# Substitutions in a minibinder against a Lysobacter DUF4288 protein

The target is a DUF4288 domain-containing protein from an unclassified Lysobacter.

Target sequence: MNWYGASVFLESVHSNQERKEVDALWEEVIFLVRAHSEEDAAAIAREMAKEKEVAYKNAAGGMSEWRVSSVSRVVEIDGEDIGVGTEVFSRFLRRSEVESLRTSFED

Starting binder sequence: SKLEERAARIGRIIFLNNEAARSPDDDLTDEERLAIMVEQIKSGMPKFSPGLQQLAISVAGELLKRASQ

The two are predicted to dock like this:
């Protein structure tokens, strides 16, 4: 078995409520997972993420949910030990993706 | 505790969803916004103790105050 860093997205889904699709909120959670393969790690991470789901009645009389969407990336972590300096996750981003991450709360 | 972390998370999620739904045309006060979230928190946490529901409410209220500043 090896260590993996697995990224999972959760998304907000709303019924009976008007919302812009571009304003829908998402959450990325990165799990540390012990697994036999990348595919195994993705399945475990998806199950871990289901415990983070939330559902409630919204003001429009429908349901609002925070639900698991997808496993976006799984990275095998080198070595058996995890400690200070261990790289647990990485991904490459385009400039536009980095700029989007920087601008959300600028005042 | 694990239950306290889950309650705080629920309060934060409900706050964030309500902030994303804000309309420039609504004129709700912060007090009215919190009252809406209180009902949503109760509906999303039916199996949690009143103390844990209050924790979620406190988290949502604190985030609302910070957003108003």
């Amino acid at each position: 078995m090896n260590w993996y860093g697995a990224s999972v997205f959760l998304e907000s889904v709303h019924s009976n409520q008007e919302r812009k699709e571009v304003d829908a909120l998402w959450e990325e959670v990165i799990f540390l997972v012990r697994a036999h393969s990348e595919e195994d790690a993705a399945a475990i991470a998806r199950e871990m993420a289901k415990e983070k789901e939330v559902a409630y009645k919204n003001a429009a009389g429908g349901m609002s949910e925070w639900r698991v969407s997808s496993v976006s990336r799984v990275v095998e972590i080198d070595g058996e030990d995890i400690g200070v300096g261990t790289e647990v996750f990485s991904r490459f981003l385009r400039r536009s993706e980095v700029e989007s991450l920087r601008t959300s709360f600028e005042d | 505790s694990k239950l306290e972390e889950r309650a705080a998370r629920i309060g934060r999620i409900i706050f964030l969803n309500n902030e994303a739904a804000r309309s420039p045309d609504d004129d709700l006060t912060d007090e009215e916004r919190l009252a809406i979230m209180v009902e949503q928190i109760k509906s999303g946490m039916p199996k949690f103790s009143p103390g844990l529901q209050q924790l979620a409410i406190s988290v949502a209220g604190e985030l609302l105050k910070r957003a108003s500043q």

All structures and outcomes here are computed predictions, and none is a laboratory measurement.

(1) R9Q, L16H and Q40A together are strongly disfavored by the calculation, which finds no reliable binding mode. In the starting binder, Arg9 of helix 1 forms a salt bridge with target Glu27 and a hydrogen bond to the backbone of target Lys52. Binder Gln40 rests on target Tyr56, while binder Leu16 only grazes target Leu25. Losing the arginine's charge and reach is a plausible cause, though not an isolated one.

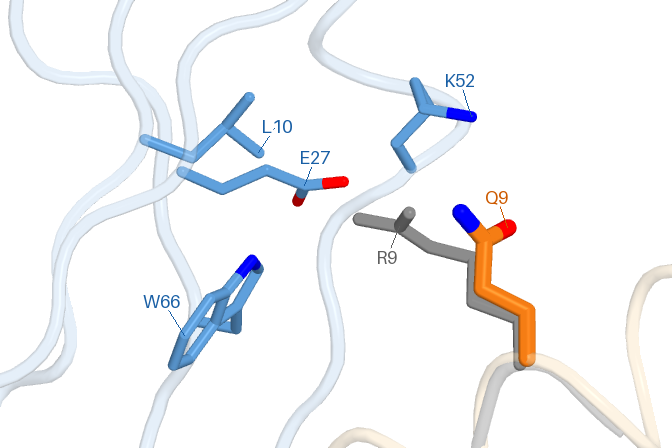
R9Q overlaid on the parent pose near target Glu27, Lys52 and Trp66, with the old side chain gray, the new one orange and target residues blue. Only one of the repeated predictions is pictured each time, with dashes for its possible hydrogen bonds; a bond that most other predictions lack is treated as absent in the text.

(2) N17D with G44A is predicted to be beneficial. Binder Asp17, in helix 1, keeps the asparagine's contacts with target Tyr56 and Trp66, loses packing on His14, and forms a salt bridge with Arg19 in a target loop. In helix 2, binder Ala44 packs against target Tyr56, which glycine hardly reached. Either charge pairing or the added, helix-favoring methyl group could help. This variant becomes the parent sequence.

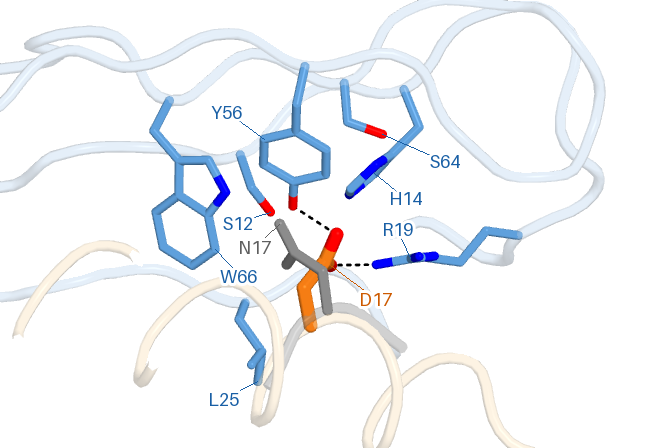
N17D among target His14, Arg19, Tyr56 and Trp66.

(3) The combination of D17N, S23D and L28E is predicted to be roughly neutral. Binder Asn17 gives up the salt bridge to target Arg19 but regains packing on His14, while binder loop positions 23 and 28 make no lasting target contact. The salt bridge thus appears dispensable in this background, and the parent sequence is unchanged.

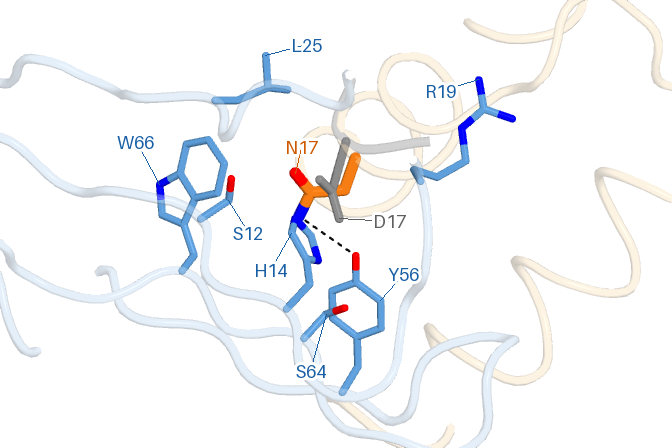
D17N beside target His14, Arg19, Tyr56 and Trp66.

(4) The calculation disfavors R12Q, E19R and A44V. Binder Glu19 lies against target Phe105, and its arginine replacement does not. Binder Val44 only brushes target Ala55 and Tyr56, so the branched side chain may fit less well than alanine. Binder Asp17 also loses its salt bridge, and a new backbone hydrogen bond from binder Met45 to target Ala55 evidently does not compensate.

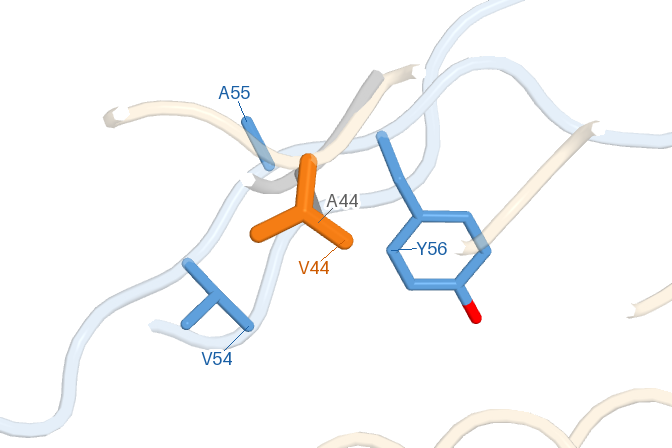
A44V next to target Val54, Ala55 and Tyr56.

(5) R6K, T29S and I36L are jointly favored. The substituted binder residues do little directly: position 6 still skims target Glu51, position 29 stays off the interface, and position 36 loses a marginal contact with target Ala59. However, binder Asp17 now packs on target His14 and Tyr56 and hydrogen-bonds to Trp66. This closer seating may outweigh the packing that binder Ala44 loses on target Tyr56. All three substitutions enter the parent sequence.

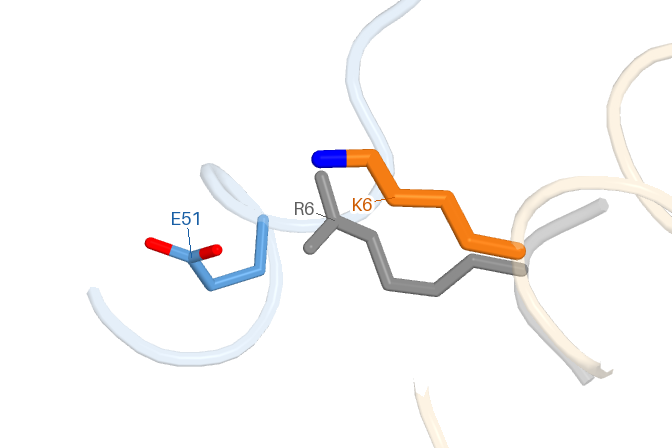
R6K near target Glu51.

(6) K2D with K47N is predicted to be deleterious. Neither binder position contacts the target steadily, before or after. Binder Asp17 nevertheless loses the contacts it has just gained, while binder Ile10, Ala21 and Gln40 pick up packing on target Val54, Arg19 and Asn58, respectively. This suggests an indirect shift to a less suitable pose.

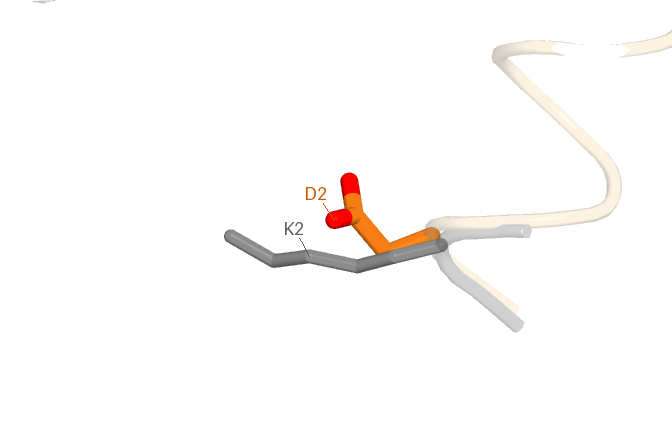
K2D, with no target residue close enough to be drawn.

(7) A strongly deleterious effect is predicted for I13Q with E19Q. Binder Gln13 still lies on target Trp66 and adds a hydrogen bond to the Lys52 backbone, while binder Gln19 loses the contact with target Phe105. A polar amide may be a poor substitute for isoleucine against the indole ring, although the change at position 19 could also be responsible.

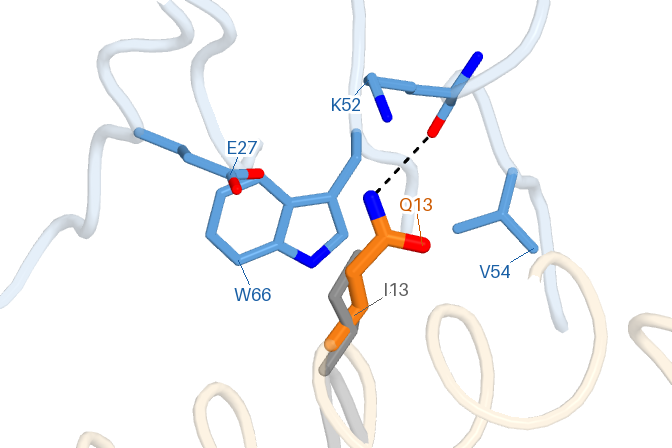
I13Q with target Lys52, Val54 and Trp66.

(8) Pairing K2D with D17N is disfavored. Binder Asn17 retains the hydrogen bond to target Tyr56, but loses packing on that ring and the hydrogen bonds to Trp66 and Arg19. A carboxylate may accept the indole's hydrogen bond better than an amide does. K2D, still away from the interface, also occurs in variant 6 and may contribute.

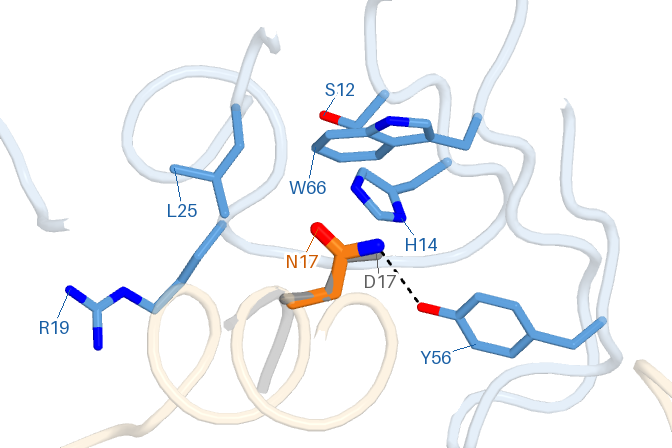
D17N near target His14, Arg19, Tyr56 and Trp66.

(9) R9Q with E19I is predicted to be strongly deleterious. The model cannot place this binder with confidence, so only the parent's contacts are informative. As in variant 1, glutamine at binder position 9 cannot form the salt bridge to target Glu27. The glutamate lying against target Phe105 is replaced as well.

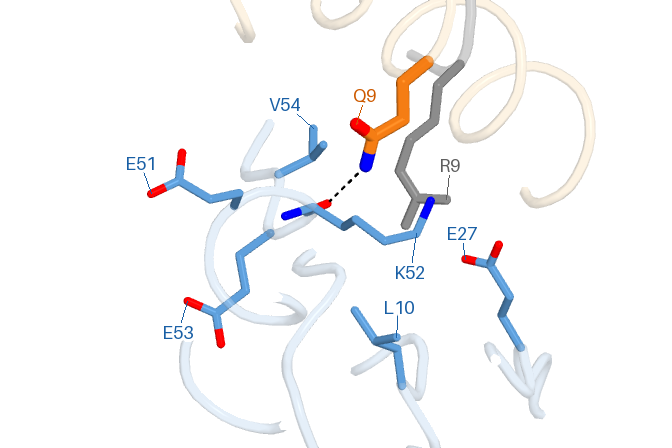
R9Q with target Glu27, Lys52 and Val54.

(10) The calculation strongly disfavors R12A with D17N and yields no dependable pose. Replacing binder Asp17 puts its hydrogen bonds at risk, yet the outcome is more severe than in variant 8. Binder Arg12 has no persistent target contact, so the contacts do not explain the difference.

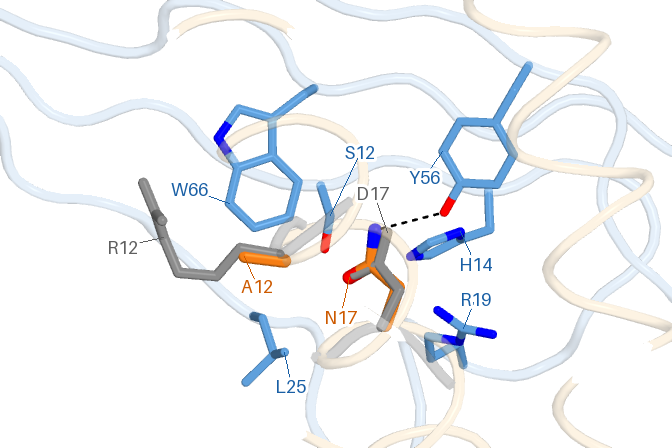
D17N and R12A, with target His14, Arg19, Tyr56 and Trp66.

(11) Together, I41V, Q54S and R66L are predicted to be deleterious. These binder positions, one in helix 2 and two in helix 3, remain out of steady contact with the target. Binder Leu36 gains packing on target Ala59, which does not account for the decline.

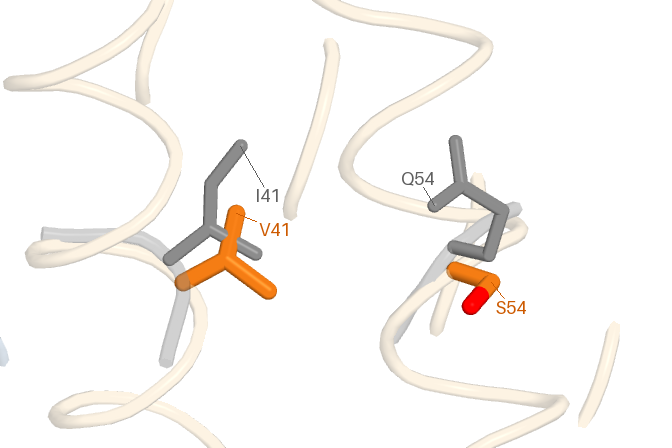
I41V and Q54S, with no target residue within drawing range.

(12) R9L, E19R and A44S are strongly disfavored as a set, leaving the binding mode unresolved. Leucine at binder position 9 could offer packing, but neither the salt bridge to target Glu27 nor the side-chain hydrogen bond to Lys52. The variant also replaces binder Glu19 beside target Phe105 and puts a hydroxyl at the edge of target Val54, Ala55 and Tyr56.

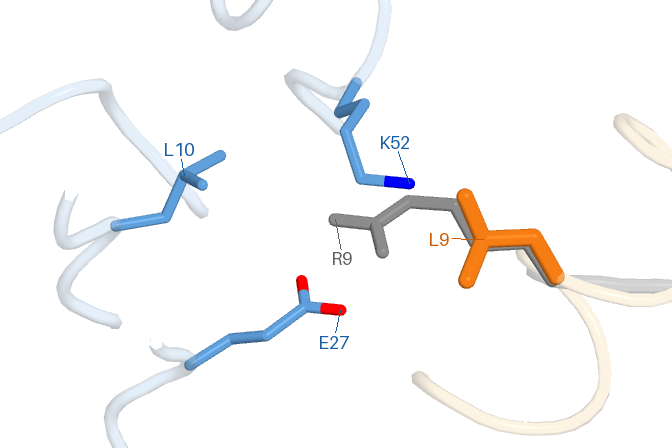
R9L overlaid on the parent pose near target Leu10, Glu27 and Lys52.

(13) The prediction for D17N, P24E and S68N is deleterious. Binder positions 24 and 68 stay clear of the target. Binder Asn17 keeps its backbone hydrogen bond to target Arg19, but again loses packing on Tyr56 and the hydrogen bond to Trp66. The repetition suggests that aspartate matters in this parent sequence, although it made no evident difference in variant 3.

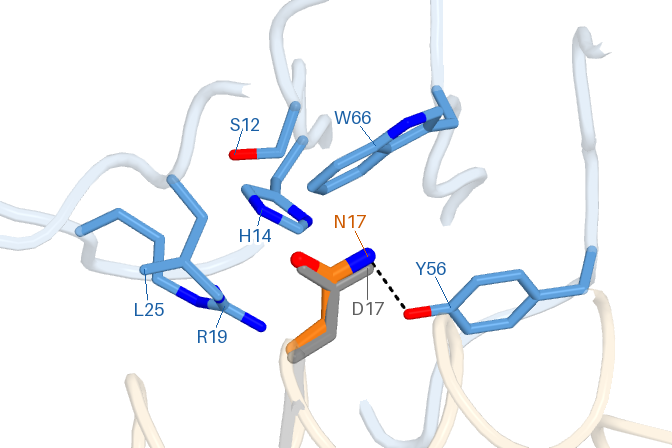
D17N alongside target His14, Arg19, Tyr56 and Trp66.

(14) Combining R9N, I13M and Q40I is strongly disfavored, and no credible pose emerges. Binder Asn9 is uncharged and probably too short to bridge target Glu27 and Lys52. The binder side chains lying on target Trp66 and Tyr56 change too, so the effects cannot be separated.

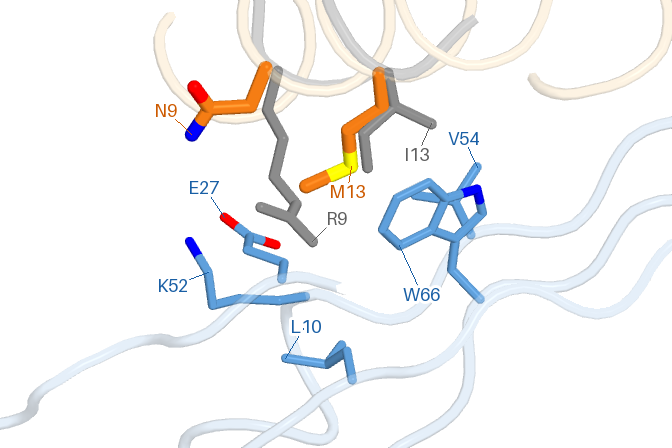
R9N and I13M overlaid on the parent pose near target Glu27, Lys52, Val54 and Trp66.

(15) I41V, K47N and K65R are predicted to be beneficial. None contacts the target steadily, but binder Leu36 now packs on target Ala59 and binder Ser43 on target Tyr56, suggesting a small adjustment of helix 2. Since I41V and K47N each appear in an earlier disfavored variant, their effects may depend on the accompanying changes. This becomes the parent sequence.

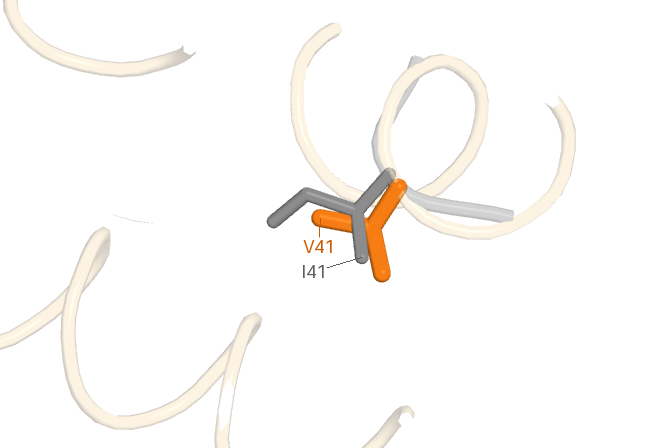
I41V, with no target residue near enough to be shown.

(16) The calculation strongly disfavors A20P, A21I and A44V, giving no trustworthy placement. In the parent, binder Ala20 and Ala21 lightly touch the region around target Arg19, and binder Ala44 skirts the strand carrying target Tyr56. Proline may distort helix 1, and the branched side chains may crowd these margins.

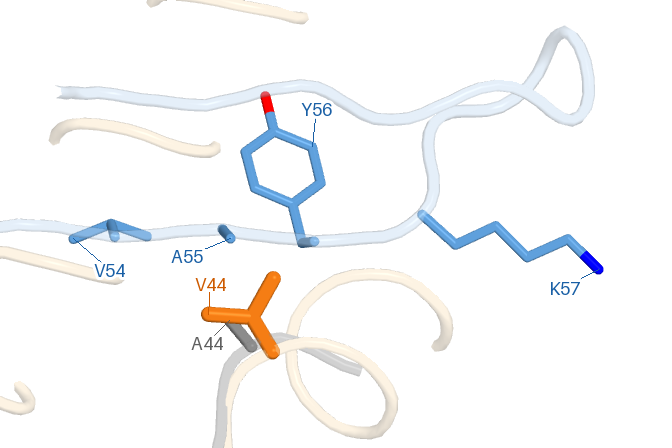
A44V overlaid on the parent pose beside target Val54, Ala55, Tyr56 and Lys57.

Variant 15 is the best design overall, carrying R6K, N17D, T29S, I36L, I41V, G44A, K47N and K65R. The calculation favors it by a wide margin over the starting binder and models its interface with confidence.

Final binder sequence: SKLEEKAARIGRIIFLDNEAARSPDDDLSDEERLALMVEQVKSAMPNFSPGLQQLAISVAGELLRRASQ

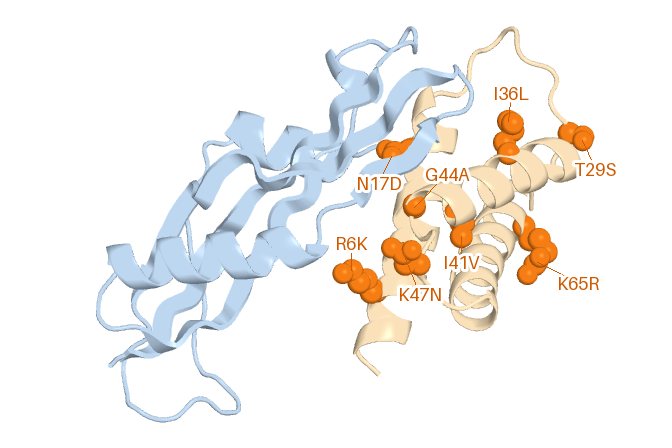
The final complex, with the target pale blue, the binder pale orange and side chains that differ from the start as orange spheres.

For this target, the predictions favor a binder whose first helix combines polar anchors with nonpolar packing. Binder Arg9 supplies a long, positive side chain that reaches target Glu27 and the Lys52 backbone, despite the lysine's like charge. Every variant replacing it loses a reliable pose, though each carries other substitutions. Binder Asp17 supplies a short acceptor that hydrogen-bonds to target Tyr56 and Trp66 and packs on His14. Binder Ile13, Ile14 and Leu16 cover target Trp66, Tyr56 and Phe105, respectively.

On helix 2, binder Gln40 and Ser43 rest on target Tyr56, the serine also hydrogen-bonds to the target Lys57 backbone, and binder Leu36 meets target Ala59. The predictions favor keeping small alanines at binder positions 20, 21 and 44. They also favor retaining binder Arg12 and Glu19, although neither is a main contact in the final model. Variants with glutamine at position 13, proline at 20 or valine at 44 are disfavored, as is asparagine at 17 in the later backgrounds, but all of these are tested only in combination.